The target is a putative adenylate kinase from Halobacteriales.

Target sequence: MRVAVTGTPGTGKTTATELVDTDLELVHLNDVIRDEDLATGRDEDRDSLVADLDAVDDWLDDRDDLLIDSHLAHRFDADRVVVLRCHPEELERRLEERGEPRAKAEENAESEALDVILAEAVERHGEESVYEIDATDSDPESIAREIERVIDGEREPSAGTVSFIDYL

Starting minibinder: RRRRRRRRRRRRRRYYIDDDSPFSEEELEFLRLFVEIVAEIKEFFEKNGLDEEDLQKVVFSIARLFFRALQ

Modelled complex:
Amino acid sequence: MRVAVTGTPGTGKTTATELVDTDLELVHLNDVIRDEDLATGRDEDRDSLVADLDAVDDWLDDRDDLLIDSHLAHRFDADRVVVLRCHPEELERRLEERGEPRAKAEENAESEALDVILAEAVERHGEESVYEIDATDSDPESIAREIERVIDGEREPSAGTVSFIDYL
Amino acid sequence: RRRRRRRRRRRRRRYYIDDDSPFSEEELEFLRLFVEIVAEIKEFFEKNGLDEEDLQKVVFSIARLFFRALQ
Repeated sequence: MRVAVTGTPGTGKTTATELVDTDLELVHLNDVIRDEDLATGRDEDRDSLVADLDAVDDWLDDRDDLLIDSHLAHRFDADRVVVLRCHPEELERRLEERGEPRAKAEENAESEALDVILAEAVERHGEESVYEIDATDSDPESIAREIERVIDGEREPSAGTVSFIDYL
Repeated sequence: RRRRRRRRRRRRRRYYIDDDSPFSEEELEFLRLFVEIVAEIKEFFEKNGLDEEDLQKVVFSIARLFFRALQ
């Protein structure tokens, strides 16, 4: 079984997935991309590796029973896709506190308000496979317990139930 | 006078892993346009007394169409 945990940068995916009690193997996919060199190259202006999605697909094909953490996790095959949501104002605060420039924090907040990652997840996987978790006011352990309910089939799919359009 | 940009080749979307702002400059231009479109639709809904739940559905549908076109 494969469970993807995705969301806009700053929603708390990595912290929450590290607290999940499961038999699934936790994969921090961005670390795998770096460590296995699953990149098409580096963009020097952005100071970032650019993921090679085909190479990532090949790496994943040999593996099963995964809990996949990445803002890109929804771009790969999964049985269930968890989308962490965070109110754009809180997201800006978190991103600025960790040193992200205001302009970049605003871009991520606008993306979250426009449902960008949620829409991408639903487009690829269908509404029946997508599980929204509102992480705005929840601690990481509470988010981890909700992820466990998704893994265990103990909660219903939900998409489009969280709206942040008022931020715009 | 219309500015026509020659389309040489469709650029494949880049997926950044070390930058907390994962958008290309082209995607940022669309994001800015999308914000403006939503503001206009929101104003139309408010002016005509239309339901905010329907506004959310319309915005979500537009987002899905946009990212389908980027694939």

All structures and binding effects here are computed predictions, not laboratory measurements.

Q: The starting binder is the first parent, the design to beat. In its loop, Asp20 forms a salt bridge with target Arg98, and Phe23 touches target Arg46 and Ser111. Are Asp20 to Leu and Phe23 to Pro predicted to raise, lower or preserve binding?

A: Lower it, so the parent stays. Leu20 trades the bridge for contact with target Pro9 and Asn108, while Pro23 only grazes the target. Proline may also distort the loop.

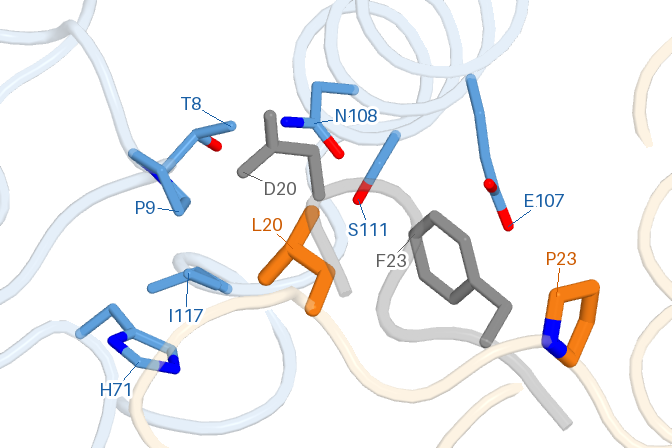
Asp20 to Leu and Phe23 to Pro near target Pro9, Glu107 and Asn108, with old side chains gray, new ones orange and target residues blue. These views use one predicted model apiece and draw its polar contacts as dashes; the text follows the consensus of the predictions, so the two can differ.

Q: On the binder's first helix, Leu31 touches target Glu107, Ser111 and Leu114; on its second, Phe60 covers target Asp115, Leu118, Ala119 and Val122. Would Leu31 to Phe and Phe60 to Met hurt predicted binding?

A: No, likely no real effect, and a tie keeps the parent. Phe31 swaps Glu107 for target Val116, and Met60 retains Leu118 and Ala119. Both remain hydrophobic, which may suffice.

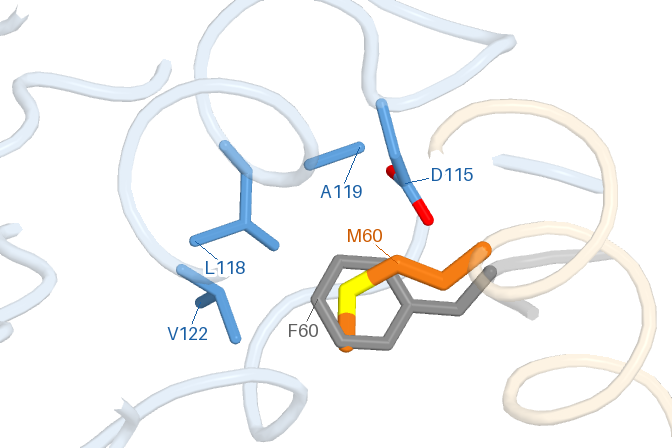
Phe60 to Met beside target Leu118 and Ala119.

Q: Binder loop residue Ser21 hydrogen-bonds to target Arg46 and Glu107, while second-helix Phe67 touches target Val116 and Glu120. Would you expect Ser21 to Pro and Phe67 to Leu to destabilise the complex?

A: Yes, it is likely destabilised. Pro21 touches target Glu107 and Asn108 without those hydrogen bonds, and Leu67 shifts from Val116 to target Ala119. Losing either the hydroxyl or the ring could matter.

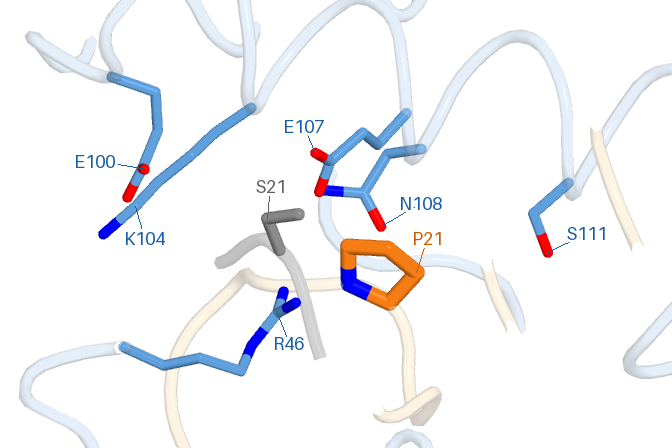
Ser21 to Pro near target Arg46, Glu107 and Asn108.

Q: On the binder's second helix, Leu55 touches target Ile165 and Ala63 skims target Leu114 and Ala119. Do Leu55 to Glu and Ala63 to Asp improve predicted affinity?

A: No, it is predicted to be poorer. Glu55 puts charge against hydrophobic Ile165, and Asp63 meets target Asp115, probably causing repulsion.

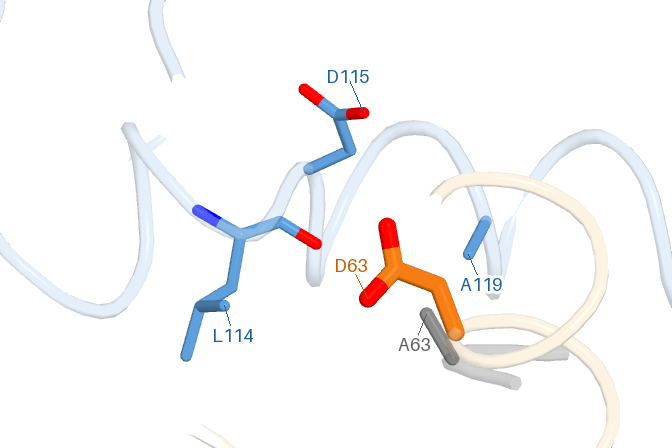
Ala63 to Asp beside target Asp115.

Q: In the binder loop, Ile17 rests against target Asn30, Ile33 and Leu49, and Pro22 against target Pro9 and His71. How do Ile17 to Val and Pro22 to Leu rate for predicted binding?

A: Beneficial, most likely, making this candidate the parent. Val17 adds side contacts with target Arg34 and Ala51, and Leu22 reaches target Asn108. The fit may be snugger, though neither substitution can be credited alone.

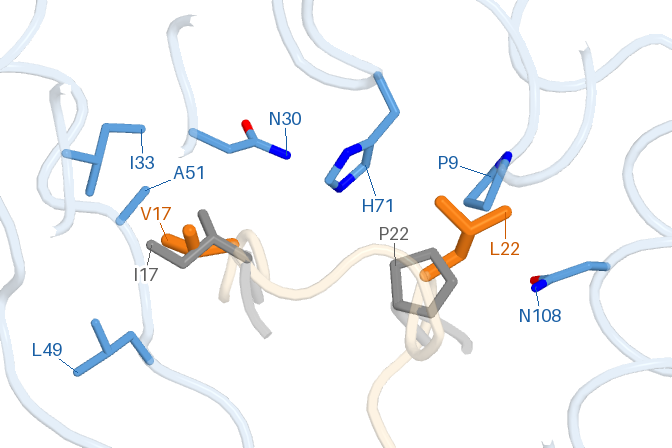
Ile17 to Val and Pro22 to Leu among target Pro9, Ile33, Leu49 and His71.

Q: Binder loop residue Arg14 pairs with target Asp43, and Phe23 lies against target Ser111 and Val116. Should Arg14 to Tyr and Phe23 to Ile raise, lower or preserve modelled binding?

A: Lower it. Tyr14 touches target Val50 but cannot form the salt bridge, and Ile23 hardly reaches the target. Either loss could be responsible.

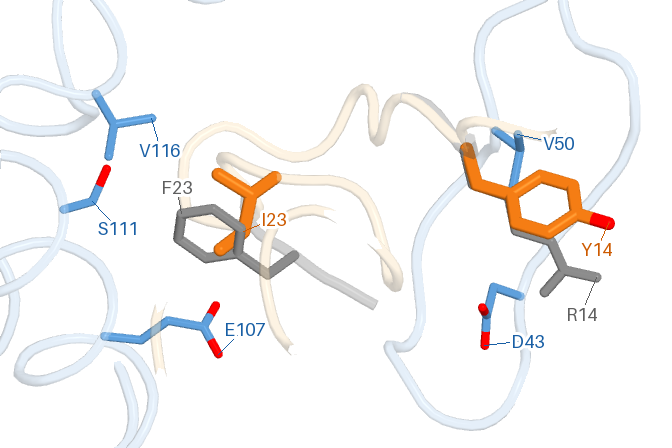
Arg14 to Tyr and Phe23 to Ile near target Asp43, Val50 and Val116.

Q: The parent keeps that Arg14 bridge, and its Leu22 touches target Pro9, His71 and Asn108. Would Arg14 to Glu and Leu22 to Gly hurt how the binder sticks?

A: Yes, they are predicted to hurt. Glu14 sets a negative charge beside target Asp43, while Gly22 probably leaves a gap and loosens the loop.

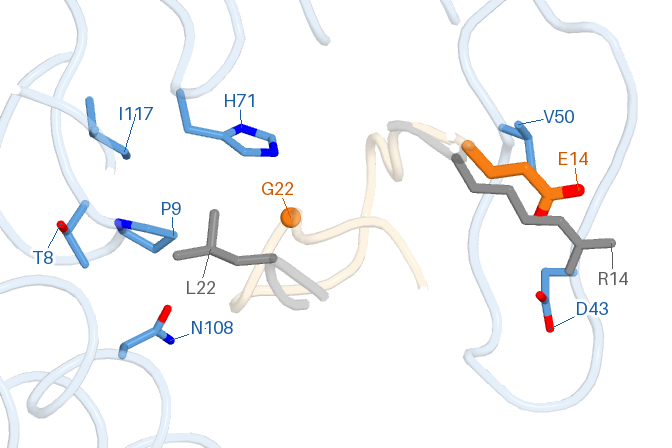
Arg14 to Glu and Leu22 to Gly near target Asp43, Pro9 and His71.

Q: Binder loop residue Tyr16 hydrogen-bonds to target Asp43 and lies across target Arg46, Ser48 and Val50; Leu22 adjoins target Pro9. Would you expect Tyr16 to Thr and Leu22 to Trp to destabilise the complex?

A: Yes, it is likely destabilised severely. Thr16 loses Asp43, Arg46 and Val50. Trp22 reaches target Ile117 and hydrogen-bonds to target Asn108, but its bulk may compound the loss of the tyrosine.

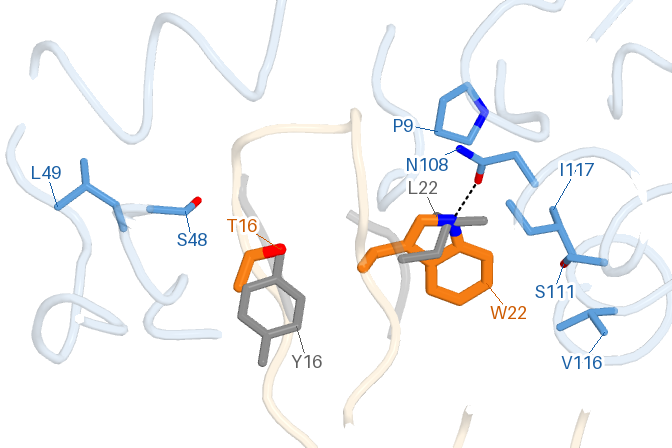
Tyr16 to Thr and Leu22 to Trp near target Ser48, Pro9 and Ile117.

Q: Binder loop residue Arg13 pairs with target Glu120 despite nearby target Arg75, and second-helix Val59 touches target Ile165. Do Arg13 to Tyr and Val59 to Ile give better predicted affinity than the parent has?

A: No, poorer. Tyr13 hydrogen-bonds to both Arg75 and Glu120, and Ile59 keeps Ile165. The salt bridge may be worth more than its replacements.

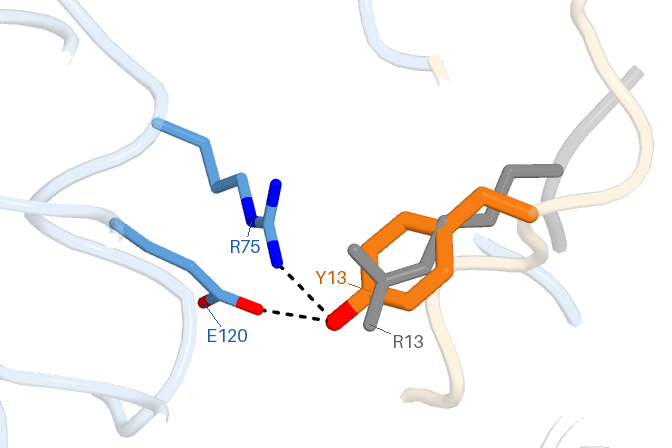
Arg13 to Tyr beside target Arg75 and Glu120.

Q: On the binder's first helix, Leu28 touches target Glu107 and Phe34 touches target Leu114. How do Leu28 to Arg and Phe34 to Leu rate for predicted binding?

A: Neutral, most likely, so the parent stands. Arg28 bridges to Glu107 but approaches positive target Arg46, effects that may cancel. Leu34 keeps Leu114.

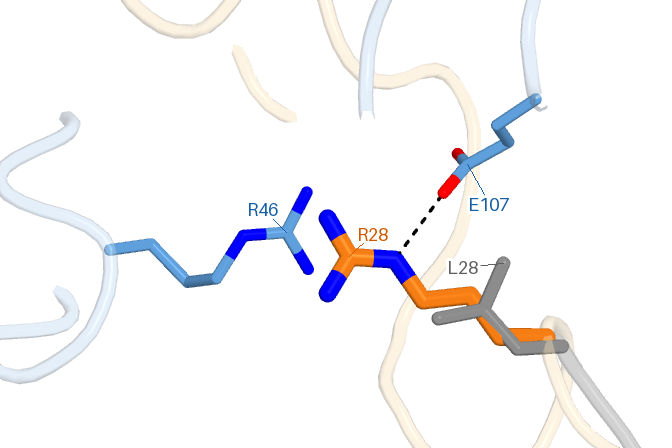
Leu28 to Arg near target Arg46 and Glu107.

Q: Binder loop residue Ser21 hydrogen-bonds to target Lys104, and first-helix Val38 touches target Leu114 and Leu168. Are Ser21 to Thr and Val38 to Ala predicted to raise, lower or preserve binding?

A: Raise it, and this candidate becomes the parent. Thr21 keeps its bond and adds contact with target Arg46 and Ser48. Ala38 withdraws from both leucines, perhaps letting the helix settle, as binder Lys42 now bonds to target Asp166's backbone.

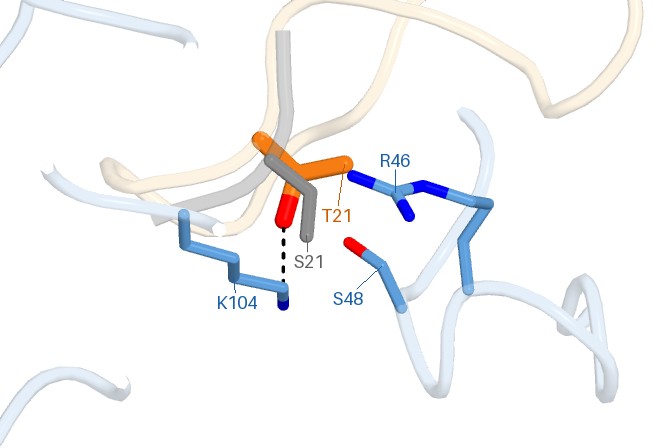
Ser21 to Thr among target Arg46, Ser48 and Lys104.

Q: On the binder's first helix, Leu28 touches target Glu107 and Ala38 only brushes target Leu114 and Leu168. Would Leu28 to Phe and Ala38 to Lys hurt binding?

A: Yes, they are predicted to hurt badly. Phe28 adds target Glu110, and Lys38 bonds to target Ala113's backbone. However, this long, charged side chain sits among target Leu114, Ile165 and Leu168, probably an awkward fit.

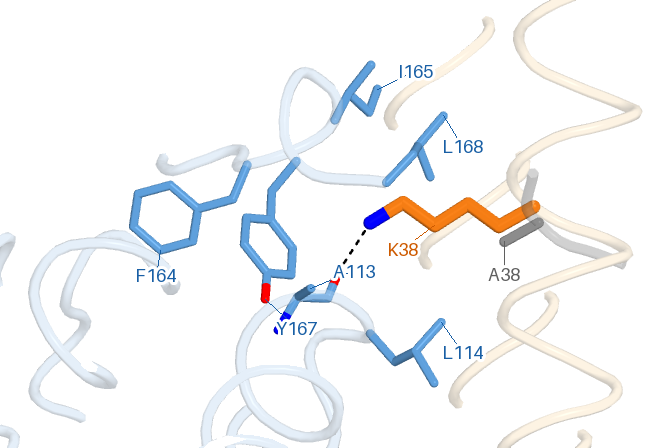
Ala38 to Lys among target Ala113, Leu114, Ile165 and Leu168.

Q: Binder loop residue Leu22 now touches target Pro9 and Ile117, and second-helix Arg64 pairs with target Glu123. Would you expect Leu22 to Lys and Arg64 to Lys to destabilise the complex?

A: Yes, it is likely destabilised. Lys22 keeps both neighbours but brings charge to a hydrophobic spot. Lys64 loses the bridge, perhaps through shorter reach.

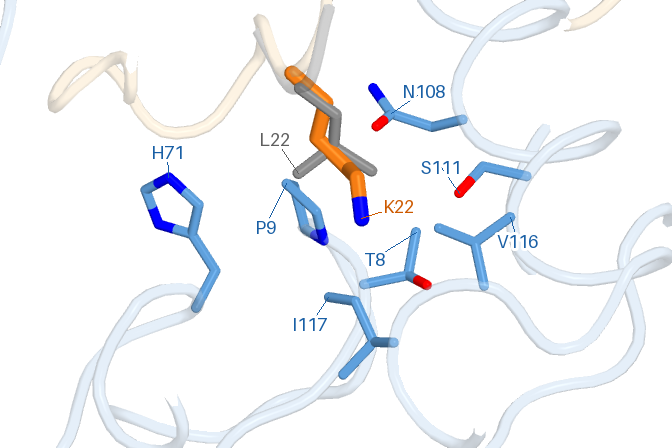
Leu22 to Lys near target Pro9 and Ile117.

Q: In the binder loop, Asp18 pairs with target Arg34, and Phe23 touches target Ser111 and Val116. Do Asp18 to Leu and Phe23 to Met improve predicted affinity?

A: No, the prediction is poorer. Leu18 stays against target Ser48 without the salt bridge, and Met23 loses Ser111. Both the charge and the ring may be useful.

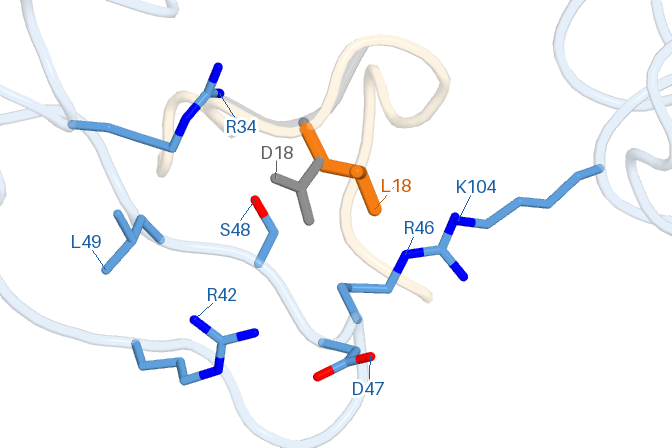
Asp18 to Leu near target Arg34 and Ser48.

Q: Binder Ala38 sits just off target Leu114 and Leu168, while Phe60 spans target Asp115, Leu118, Ala119 and Val122. How do Ala38 to Trp and Phe60 to Met rate for predicted binding?

A: Very harmful, most likely. Trp38 touches Leu168, Met60 loses Leu118 and Val122, and binder Lys42 releases target Asp166. Met60 appeared in an earlier neutral candidate, so crowding by tryptophan is the likelier cause.

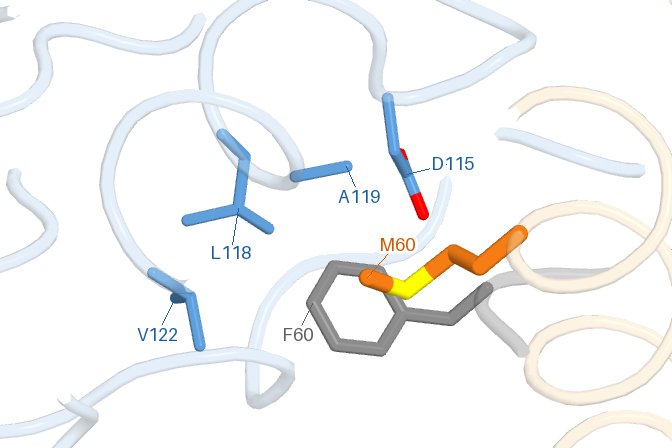
Phe60 to Met near target Asp115, Leu118, Ala119 and Val122.

Q: Binder loop residue Asp20 now pairs with target Lys104 beside negative target Glu100, and Ser24 grazes target Arg46. Should Asp20 to Gly and Ser24 to Asp raise, lower or preserve modelled binding?

A: Preserve it, leaving the parent in place. Gly20 keeps a backbone bond to target Asn108 while shedding both attraction and repulsion, possibly an even trade. Asp24 remains peripheral.

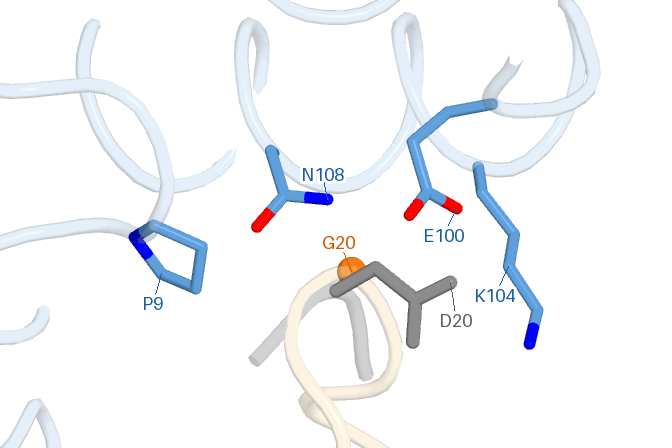
Asp20 to Gly near target Glu100, Lys104 and Asn108.

Q: The binder's first-helix Val35 touches target Glu110, and its second-helix Phe67 touches target Glu120 and Glu123. Would Val35 to Phe and Phe67 to Tyr hurt predicted binding?

A: No, they should actually help, and this is the new parent. Phe35 extends to target Leu114, Tyr167 and Leu168, while Tyr67 keeps the same partners. Filling that hydrophobic patch plausibly explains the gain, though tyrosine may contribute.

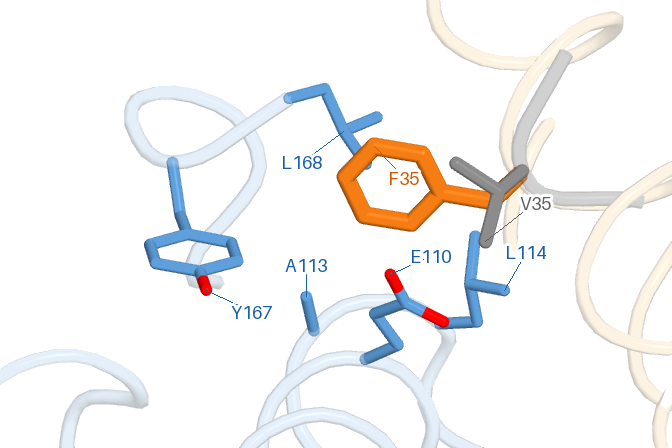
Val35 to Phe among target Glu110, Leu114, Tyr167 and Leu168.

Q: In the binder loop, Tyr15 lies against target Leu53, Leu72 and Arg75, and Asp19 pairs with target Lys13. Would you expect Tyr15 to Lys and Asp19 to Gln to destabilise the complex?

A: Yes, it is likely destabilised. Lys15 keeps those neighbours but probably repels Arg75, and neutral Gln19 gives up the salt bridge.

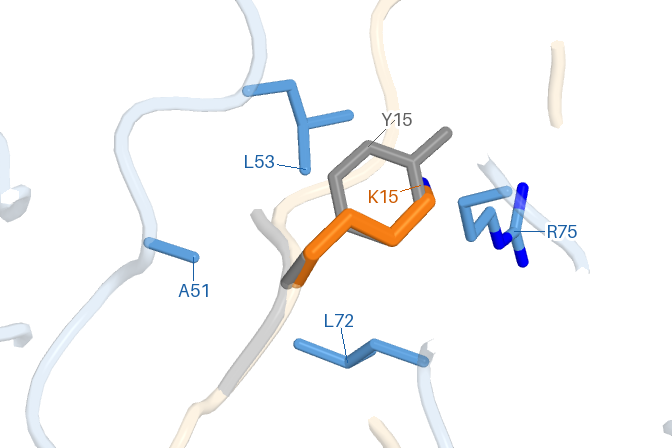
Tyr15 to Lys beside target Leu53, Leu72 and Arg75.

Q: Binder loop residue Arg12 has no lasting target partner, while Leu22 touches target Pro9, His71 and Ile117. Do Arg12 to Leu and Leu22 to Phe improve predicted affinity?

A: No, it is predicted to be poorer. Leu12 also lacks a partner and Phe22 keeps the same ones, so their contacts offer no explanation. Binder Asp19 does lose target Lys13, hinting that the ring disturbs the loop.

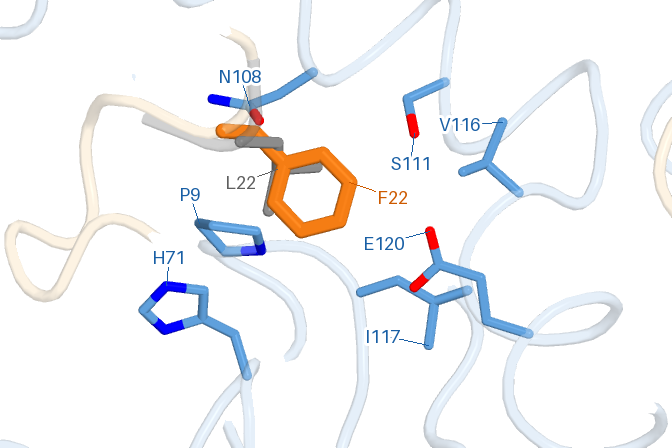
Leu22 to Phe among target Pro9, His71 and Ile117.

The best design carries Ile17 to Val, Ser21 to Thr, Pro22 to Leu, Val35 to Phe, Val38 to Ala and Phe67 to Tyr. It is predicted to bind far better than the start, with a confidently modelled interface.

Final sequence: RRRRRRRRRRRRRRYYVDDDTLFSEEELEFLRLFFEIAAEIKEFFEKNGLDEEDLQKVVFSIARLFYRALQ

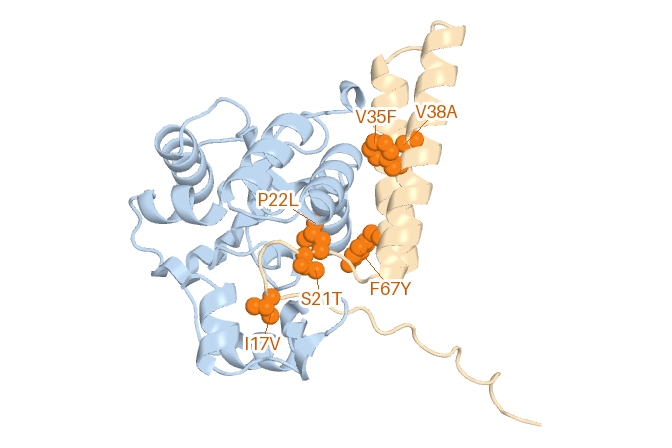
The final complex, with target pale blue, binder pale orange and substituted side chains as orange spheres.

Since substitutions came in pairs, individual preferences remain inferences. In the binder loop, the predictions favor Arg13, Arg14, Asp18 and Asp19 opposite target Glu120, Asp43, Arg34 and Lys13, respectively. They also favor aromatic rings at binder positions 15, 16 and 23, compact valine at 17, threonine at 21 and medium-sized, hydrophobic leucine at 22.

On the binder's helices, they favor phenylalanine at 35 and small alanine at 38, facing the patch around target Leu114 and Leu168. Position 60 appears to suit a hydrophobic side chain, 64 an arginine that reaches target Glu123, and 67 an aromatic ring.

The predictions argue against bulk at binder position 38, proline at 21 or 23, and tiny, aromatic or charged residues at 22. They also discourage charge against hydrophobic patches and like charges beside target Asp43, Arg75 or Asp115.